# Designing a nanobody for an acidic, aromatic patch on a DUF1918 domain

How does a binder grip a surface that is greasy, acidic and basic at once? The target here is a DUF1918 domain-containing protein from Streptomyces, and the sequence shown may be only one domain of it. On its strands, F77, F85 and W98 offer aromatic surface, while D79, D83 and D95 bring negative charge and K89 brings positive charge. Nearby loops add D81, R66 and Y101. A binder has to cover the rings without leaving the charged and polar groups unanswered.

Target sequence: MQFKQGDKVICTLDGLEVEVEFGPVVSSVGNPSYLVKWSDGRSSLVWVGDLEPAPRFKVGQEVLYRDRAVELVSGPFLDSDGDLFWVVKGEKAHDQAWEMYMENV

The binder is a nanobody, numbered sequentially along the chain shown. Its CDR2 lies over F77, L78, D79 and F85, its CDR3 reaches R66, the acids and W98, and its framework meets K89 and H94.

Starting nanobody: QVQLQESGGGLVQAGGSLRLSCAASGTTSRISNMGWYRQAPGKEREFVATILKDGKAYYADSVKGRFTISRDNAKNTVYLQMNSLKPEDTAVYYCAVNERGRDSTFYWGQGTQVTVSS

Folding the sequences together gives this model.
């Protein structure tokens, strides 16, 4: 799981959304961390294991997935690589789609 | 190409149990998530459960606590243990698998009928 500057993520220690400012930073013990900033302006290094990607979308929202309009039906879910995916409503049946390939309509 | 074969459907009384199986064959090296969907008469197909390669599972709210999804990666087979069945669980159950990627492909089985009588 890797994050970039500006990414919105969830700190699982407090359940709050934070923004990635810098990282990863790998300590001498090999625990990668990111410098993150809370909405109150506080910043701290947080171990990558205590961060999850913040979803950009909500159930019921229509999004573009590879130039197709789909509705988000269930999710978000984390895959084994730490990437968000959703069950989406396609033309005839539900599919699964990864958020990284989604755009606002 | 991936081919999916479901089995284990049938008629069962309310409160009973069934176990569905689905074996994937063909070019299976890229399979990521495996799962189950269902379609009742007159309704749209709906998500039931999905299981990741590492064994993490997600469920629709309507089946949580009653259904358990599992998989055998060596056999490329996914299972659905259905307990405490209700008449509203009556549907054709479809196995589905996907490949992770930008052009991810979603493969469907032909379905197996589950009928729960009261």
């Amino acid at each position: 799981m890797q994050f970039k500057q500006g990414d919105k993520v969830i700190c699982t220690l407090d359940g709050l959304e934070v923004e990635v400012e810098f990282g990863p930073v790998v300590s001498s013990v090999g625990n990668p961390s990111y410098l993150v900033k809370w909405s109150d302006g506080r910043s701290s290094l947080v171990w990558v294991g205590d961060l999850e990607p913040a979803p950009r979308f909500k159930v019921g929202q229509e999004v573009l997935y590879r130039d197709r309009a789909v509705e988000l039906v269930s999710g978000p879910f984390l895959d084994s690589d730490g990437d968000l995916f959703w069950v989406v409503k396609g033309e005839k049946a539900h599919d699964q789609a990864w958020e990284m390939y989604m755009e606002n309509v | 190409q991936v081919q999916l074969q479901e089995s284990g459907g049938g008629l069962v009384q309310a409160g009973g149990s069934l176990r569905l199986s689905c074996a994937a064959s063909g070019t299976t090296s890229r399979i990521s998530n495996m799962g189950w969907y269902r379609q009742a008469p007159g309704k749209e197909r709906e998500f039931v459960a999905t299981i990741l390669k590492d064994g993490k599972a997600y469920y629709a709210d309507s089946v949580k606590g009653r259904f358990t999804i599992s998989r055998d990666n060596a056999k490329n087979t996914v299972y659905l243990q259905m307990n405490s069945l209700k008449p509203e669980d009556t549907a054709v159950y479809y196995c589905a698998v996907n490949e992770r990627g930008r052009d991810s492909t979603f493969y469907w089985g032909q379905g197996t009928q589950v009928t729960v009588s009261s």

Everything below, structures and outcomes alike, is computed rather than measured: a model's own score for the interface stands in for binding. Each trial is compared with the reference, the best design so far.

## N98D

Problem: N98 sits in CDR3, where it hydrogen-bonds to the target's Q96 and packs against W98. The substitution N98D keeps nearly the same size but swaps a neutral amide for a negative charge. Does the site accept it?

Solution: No, N98D underperforms the reference in silico, and the starting design remains the reference. The model no longer places the residue with confidence, so its new contacts can't be read. A likely reason is charge, since the target's D95 lies next to Q96 and would repel another acid.

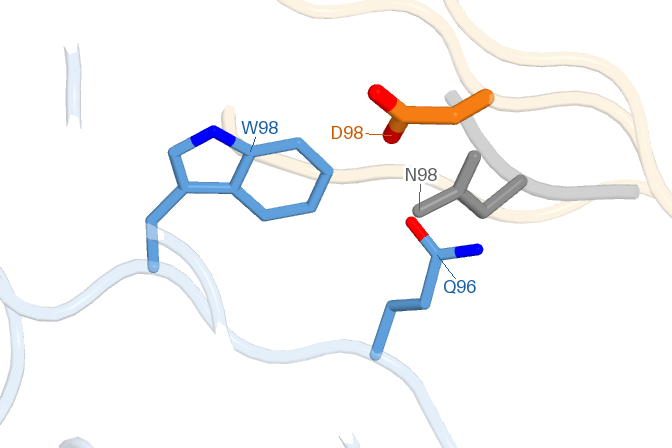
Close-up of N98D, with the old side chain in gray, the new one in orange and the target's Q96 and W98 in blue. In every panel, a dashed line is a polar contact in that particular model; the discussion ignores those that don't recur across predictions.

## Y58S/N98K/G101V

Problem: In CDR2, Y58 packs on the target's F77 and F85, and its side chain hydrogen-bonds to the backbone of L78. In CDR3, N98 holds Q96 and W98, while G101 only grazes Y65 and Y101. What follows if these become a small serine, a charged lysine and a branched valine together?

Solution: The trio underperforms in silico, so the reference stands. No reliable placement emerges for any of the three. Serine gives up the whole aromatic ring of Y58, which may well hurt beside two phenylalanines, but this trial can't separate that loss from the other two substitutions.

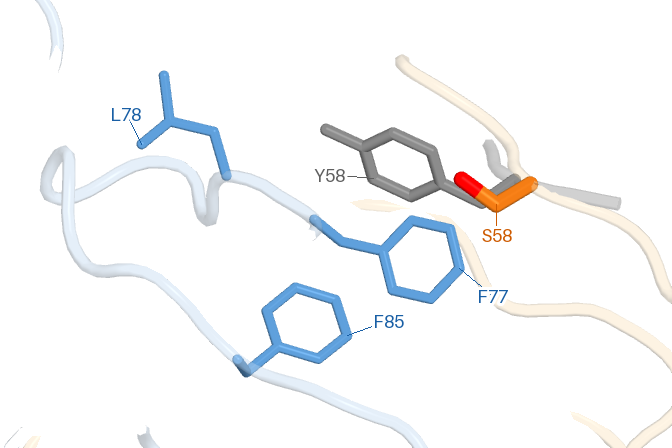
Close-up of Y58S, with the target's F77, L78 and F85.

## D103W

Problem: D103, in CDR3, forms a salt bridge with the target's R66. D103W replaces that small acid with a large, neutral aromatic. Can a ring stand in for the charge?

Solution: In silico it underperforms, and the reference is kept. The modelled position of W103 is too uncertain to interpret. The probable cost is the lost charge pairing, as tryptophan has no negative charge to offer R66.

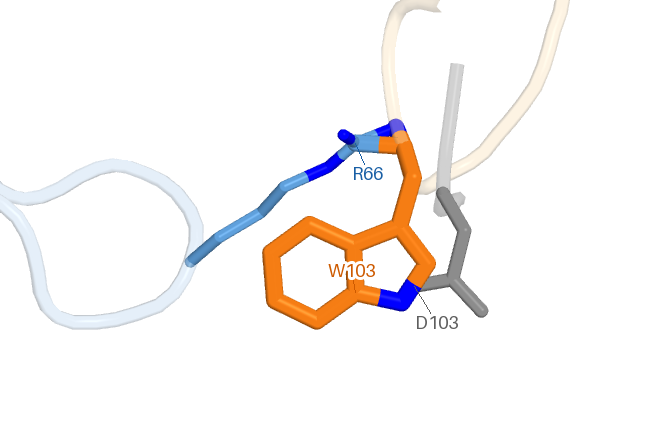
Close-up of D103W, with the target's R66.

## R100Y/R102Y/D103N

Problem: Three charged CDR3 residues change at once. R100 forms salt bridges with the target's D79, D81 and D83 and packs on W98. R102 makes a backbone hydrogen bond to R66 and packs on Y101, and D103 pairs with R66. Can two tyrosines and an asparagine replace them?

Solution: This combination underperforms by a wide margin in silico, leaving the reference unchanged. Confidence in the loop's placement is lost at all three positions. Removing the positive charge that faces three acids is a plausible contributor, though the trial doesn't isolate R100Y.

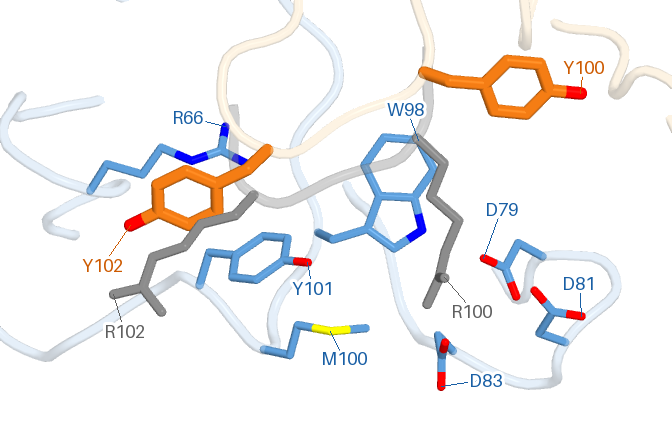
Close-up of R100Y and R102Y, with the target's R66, D79, D81, D83, W98, M100 and Y101.

## R102V

Problem: Now R102 changes alone. Its backbone hydrogen-bonds to the target's R66 and its side chain lies against Y101. Does the design need the long, charged side chain here, or will a short, greasy valine do?

Solution: R102V performs on a par with the reference in silico and isn't carried forward. V102 keeps the backbone hydrogen bond to R66 and packs on both R66 and Y101. That bond doesn't rely on the side chain, which probably helps explain why the swap matters so little.

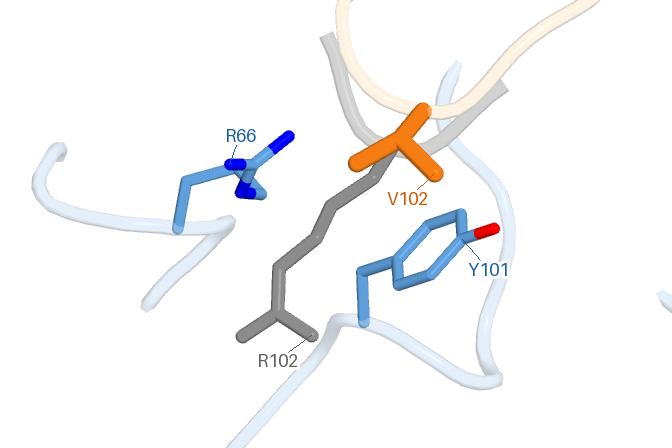
Close-up of R102V, with the target's R66 and Y101.

## Y58W

Problem: Y58 again: its ring packs on the target's F77 and F85, and its side chain hydrogen-bonds to the backbone of L78. Y58W retains an aromatic but makes it bulkier and removes the hydroxyl. Is aromaticity enough?

Solution: Far from it: Y58W underperforms heavily in silico, and the reference stays put. The model offers no dependable position for W58. It seems that the size and hydroxyl of tyrosine matter here as well as its ring, though the contacts can't show which counts more.

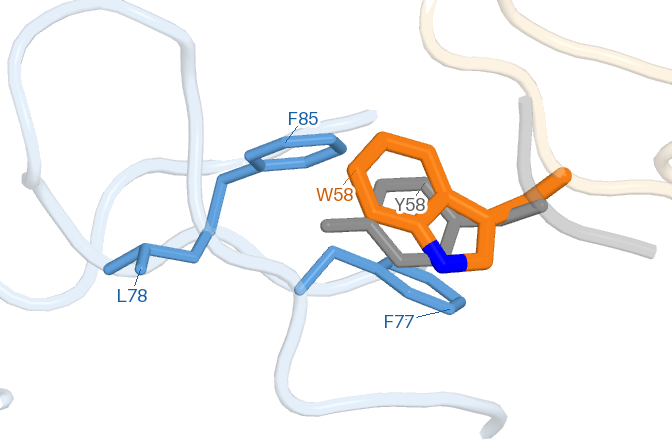
Close-up of Y58W, with the target's F77, L78 and F85.

## D54T/R102W/F106Y

Problem: D54, in CDR2, hydrogen-bonds to the target's S80. In CDR3, R102 contacts R66 and Y101, and F106 packs on D95 and Q96. The substitutions bring a neutral threonine, a broad tryptophan and a tyrosine, which is phenylalanine plus a hydroxyl. Do they help as a set?

Solution: They do. The set outperforms in silico and becomes the new reference. Y106 keeps its packing and adds hydrogen bonds to the side chain and backbone of Q96, while W102 packs on R66 and Y101. T54 merely brushes S80, and the backbone of F47 gains a hydrogen bond to H94. The added hydroxyl at 106 probably suits this polar spot, but the gain belongs to the set.

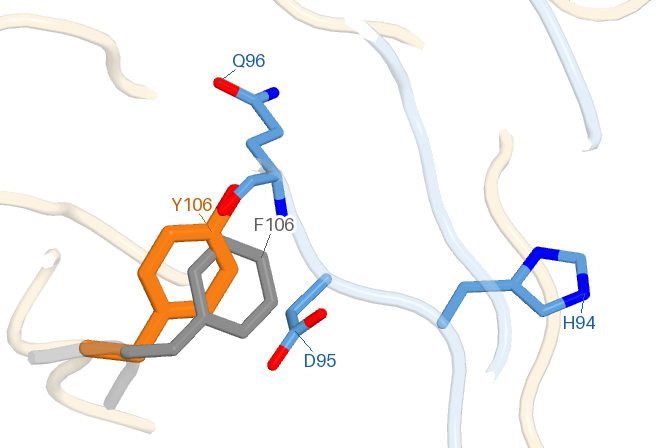
Close-up of F106Y, with the target's H94, D95 and Q96.

## L52T

Problem: L52, in CDR2, packs on the target's D79 and F85, one an acid and the other a greasy ring. L52T trades a larger, oily side chain for a smaller one with a hydroxyl. Which neighbor should the residue suit?

Solution: L52T outperforms the reference in silico and replaces it. T52 still packs on both D79 and F85, N33 now packs on F85, and T54 settles against S80. A modest polar side chain is probably more at ease than leucine beside a charged aspartate.

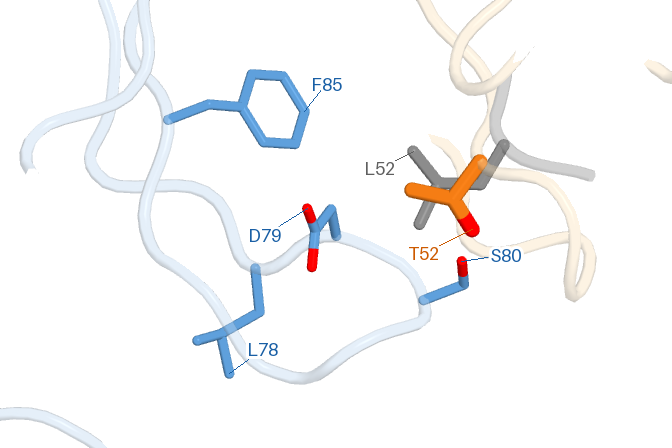
Close-up of L52T, with the target's L78, D79, S80 and F85.

## S104A

Problem: S104, in CDR3, hydrogen-bonds to the target's R66 through both its backbone and its side chain. S104A removes the hydroxyl. How much is that polar contact worth?

Solution: Very little, by this prediction: S104A matches the reference in silico and is not adopted. A104 only skims R66, yet N98 gains a hydrogen bond to Q96. One contact may offset the other, although the contacts alone can't prove it.

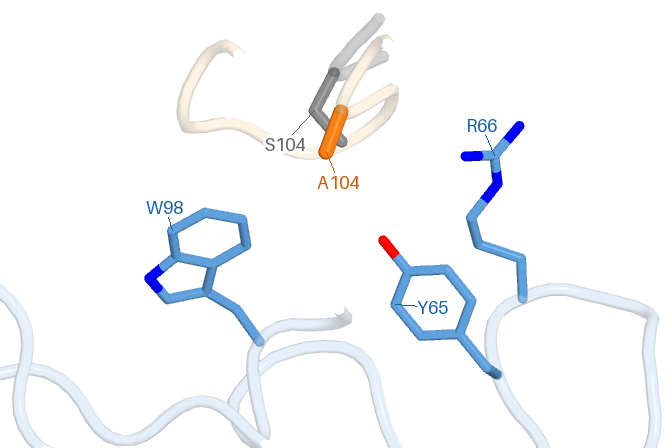
Close-up of S104A, with the target's Y65, R66 and W98.

## T50V/T54P/G101P

Problem: In CDR2, T50 packs on the target's F85 and hydrogen-bonds to Q96, while T54 packs on S80. G101, in CDR3, lightly touches Y65, R66 and Y101. The trial puts valine at 50 and prolines at 54 and 101. Can the loops take it?

Solution: The trio falls far short of the reference in silico, and none of it is kept. All three residues lose a confident placement. Valine can't replace threonine's side-chain hydrogen bonding, and proline stiffens a backbone, so either effect could contribute; the trial doesn't divide the blame.

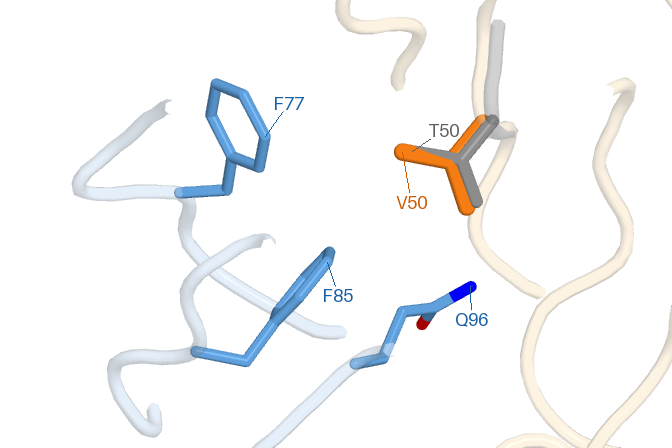
Close-up of T50V, with the target's F77, F85 and Q96.

## Y58L

Problem: Y58 still packs on the target's F77 and F85 and hydrogen-bonds to the backbone of L78. Y58L keeps a greasy side chain but drops both ring and hydroxyl. Is oiliness alone sufficient between two phenylalanines?

Solution: Y58L underperforms by a large margin in silico, so the reference holds. Its contacts can't be judged, because the modelled pose is not trustworthy. Leucine can supply neither aromatic packing nor a side-chain hydrogen bond, which is the likely cost.

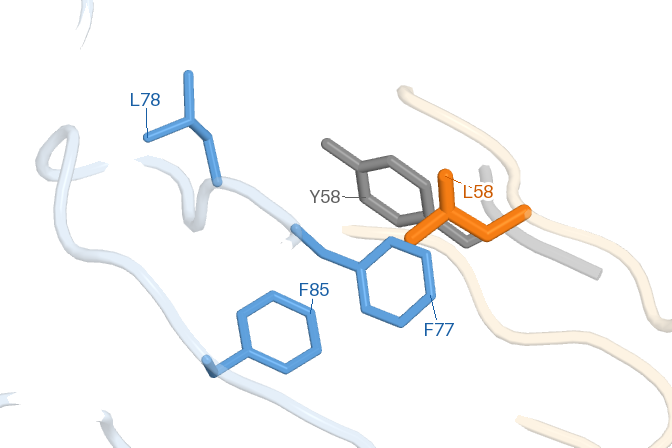
Close-up of Y58L, with the target's F77, L78 and F85.

## R100K/D103G/S104A

Problem: R100 bridges to the target's D79, D81 and D83 and packs on D83 and W98. D103 now barely meets R66, and S104 hydrogen-bonds to R66 through backbone and side chain. What if the loop takes a lysine, a glycine and an alanine?

Solution: The trio outperforms in silico and is carried forward as the new reference. K100 keeps all three salt bridges and packs on D79, D83 and W98, while A104 packs on W98. G103 still just grazes R66. F47 loses its packing on F77, and W102 its backbone hydrogen bond to R66. Lysine preserves the positive charge the acids call for, but that explains continuity better than improvement, and the trio shares the credit.

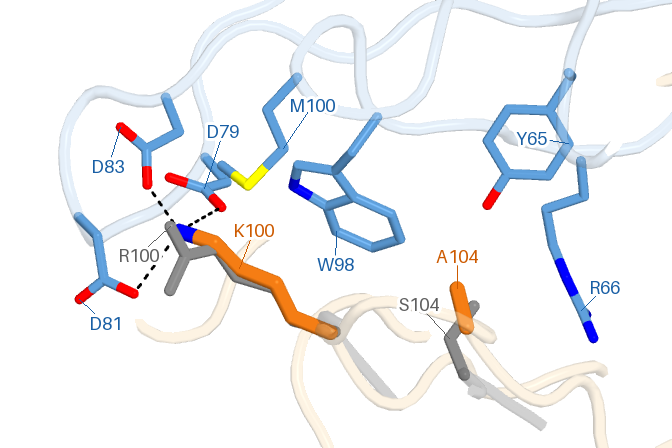
Close-up of R100K and S104A, with the target's Y65, R66, D79, D81, D83, W98 and M100.

## S32T/N98Y/G101E

Problem: S32, in CDR1, packs on the target's W98. N98 packs on Q96 and W98, and G101 brushes Y101. The substitutions add a methyl group, an aromatic ring and a negative charge. Does the extra bulk pay?

Solution: It brings no clear change in silico, and the reference is retained. Y98 gains a hydrogen bond to D95 and still packs on Q96 and W98, but T32 and E101 touch the target only lightly. Elsewhere, Y37 packs on D95 and T50 on Q96, whereas K100 loses packing on D83, W102 on Y101, and Y106 its hydrogen bond to the backbone of Q96. Gains and losses may simply balance.

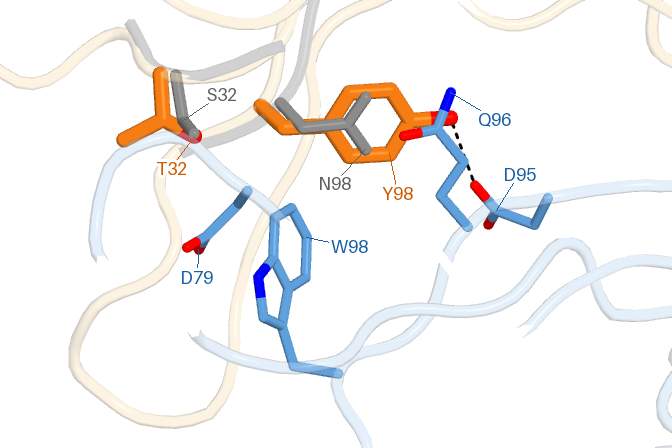
Close-up of N98Y and S32T, with the target's D79, D95, Q96 and W98.

## S32T/W102E/Y106S

Problem: S32 packs on the target's W98. W102 packs on Y101 and makes a backbone hydrogen bond to it. Y106 hydrogen-bonds to D95 and to the backbone of Q96, and packs on both residues. Can the CDR3 aromatics give way to a glutamate and a small serine, with threonine at 32?

Solution: Yes, the trio outperforms in silico and becomes the reference. T32 packs on D79 and W98, and S106 keeps the hydrogen bond to D95. E102 only brushes R66 and Y101. N98 regains its hydrogen bond to Q96, and the backbone of A104 gains one to R66, while K100 loses packing on D83. With less contact at 102 and 106, the contacts don't fully explain the gain.

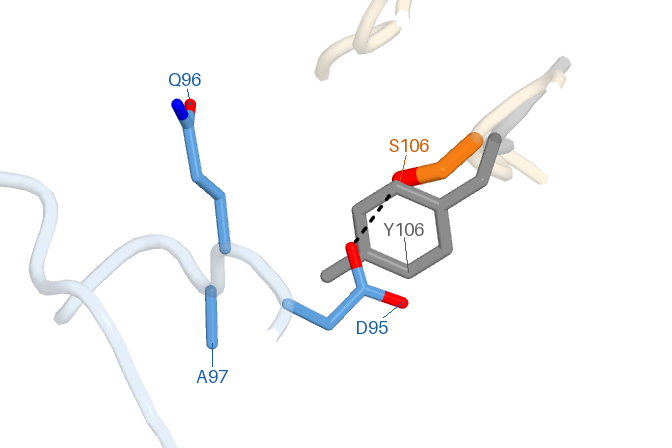
Close-up of Y106S, with the target's D95, Q96 and A97.

## K53T/Y58I/N98D

Problem: K53, in CDR2, scarcely reaches the target's S80. Y58 holds F77, F85 and the backbone of L78, and N98 holds Q96 and W98. How does the design fare with threonine, isoleucine and aspartate in their places?

Solution: It underperforms in silico, so the reference is unchanged. T53 gains backbone and side-chain hydrogen bonds to S80, and I58 still packs on both phenylalanines but loses the bond to L78. D98 packs on W98, drops Q96 and sits close to D95, a like charge. That repulsion and the missing tyrosine bond are both likely costs, and they arrive together.

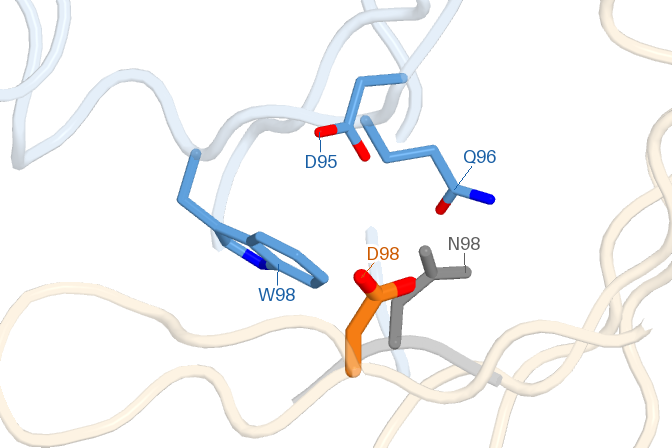
Close-up of N98D, with the target's D95, Q96 and W98.

## N33R/N98K/S106G

Problem: N33, in CDR1, packs on the target's F85 and W98 and hydrogen-bonds to Q96. N98 contacts Q96 and W98, and S106 hydrogen-bonds to D95. The trial adds two positive charges near the acids and strips 106 to glycine. Does more charge pairing mean a better design?

Solution: Not here: the trio underperforms severely in silico, and the reference survives. R33 does bridge to D79 and K98 to D95, but K98 loses W98 and its hydrogen bond to Q96, and G106 makes no lasting contact. K100 also loses its bridge to D79, perhaps because R33 now competes for the same acid.

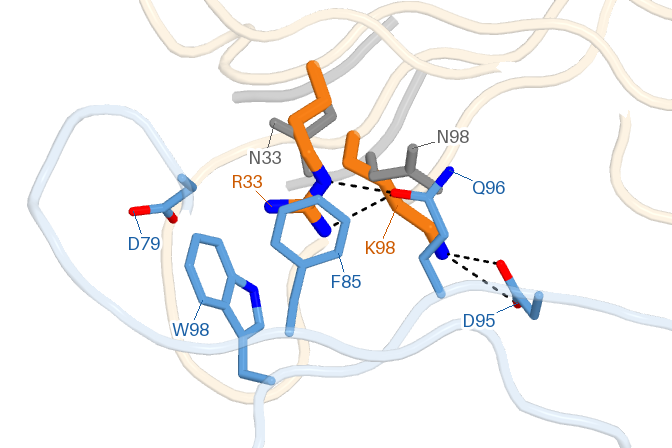
Close-up of N33R and N98K, with the target's D79, F85, D95, Q96 and W98.

## G101E

Problem: G101, in CDR3, makes a backbone hydrogen bond to the target's R66. G101E adds a long, negatively charged side chain near that arginine. Does the new charge find a partner?

Solution: It doesn't appear to, and G101E comes out level with the reference in silico, so glycine stays. E101 barely reaches Y101 and the backbone bond to R66 is gone, as is A104's. R45 loses a hydrogen bond to the backbone of H94, while K100 gains contacts with M100 and Y101 and Y37 packs on D95. The mixed changes fit a neutral result.

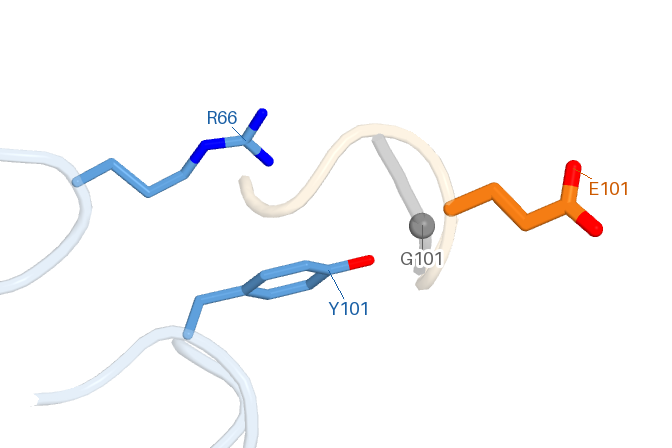
Close-up of G101E, with the target's R66 and Y101.

## The final design

The best design is therefore the reference set by S32T/W102E/Y106S. Relative to the start it carries S32T, L52T, D54T, R100K, R102E, D103G, S104A and F106S. It outperforms the starting nanobody by a large margin in silico, with moderate confidence in its predicted interface.

Final nanobody: QVQLQESGGGLVQAGGSLRLSCAASGTTSRITNMGWYRQAPGKEREFVATITKTGKAYYADSVKGRFTISRDNAKNTVYLQMNSLKPEDTAVYYCAVNEKGEGATSYWGQGTQVTVSS

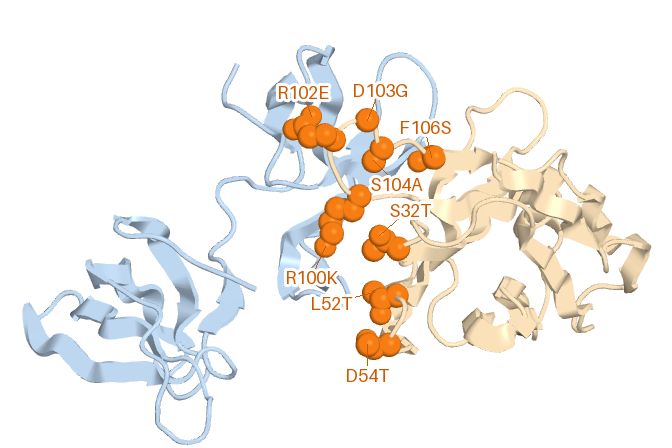
The whole final complex, with the target in pale blue, the binder in pale orange and the side chains that differ from the start as orange spheres.

## What this target wants from a binder

The predictions favor a tyrosine at 58, against the target's F77, F85 and L78. Tryptophan and leucine each fail badly there alone, and serine and isoleucine appear only in losing sets. Position 98 favors a neutral asparagine that can reach Q96 and W98. Aspartate underperforms alone and in company, lysine appears only in losing sets, and tyrosine was level within a trio.

Position 100 favors a positive charge facing D79, D81 and D83: lysine belongs to a winning set, and tyrosine to a losing one. At 52, threonine beats leucine on its own, the clearest single improvement. Near D95, a small polar residue at 106 is compatible with the best design, though its separate value is untested. T50, which meets F85 and Q96, looks worth keeping, but valine was tried only alongside two prolines.

Other positions are more forgiving. Valine at 102 and alanine at 104 each change little alone, as does glutamate at 101. At 103, tryptophan hurt while D103 still paired with R66, yet glycine joined a winning set once that pairing had faded. In the framework, E44 pairs with K89, while Y37, R45 and F47 gather around H94; none of these was varied, so their importance is inferred from contacts alone.

What to avoid, on these predictions, is an acid at 98 beside D95, any replacement of Y58, and the assumption that extra salt bridges must help. Matching the charges already in place, while keeping the aromatic and polar contacts around them, is the better-supported course.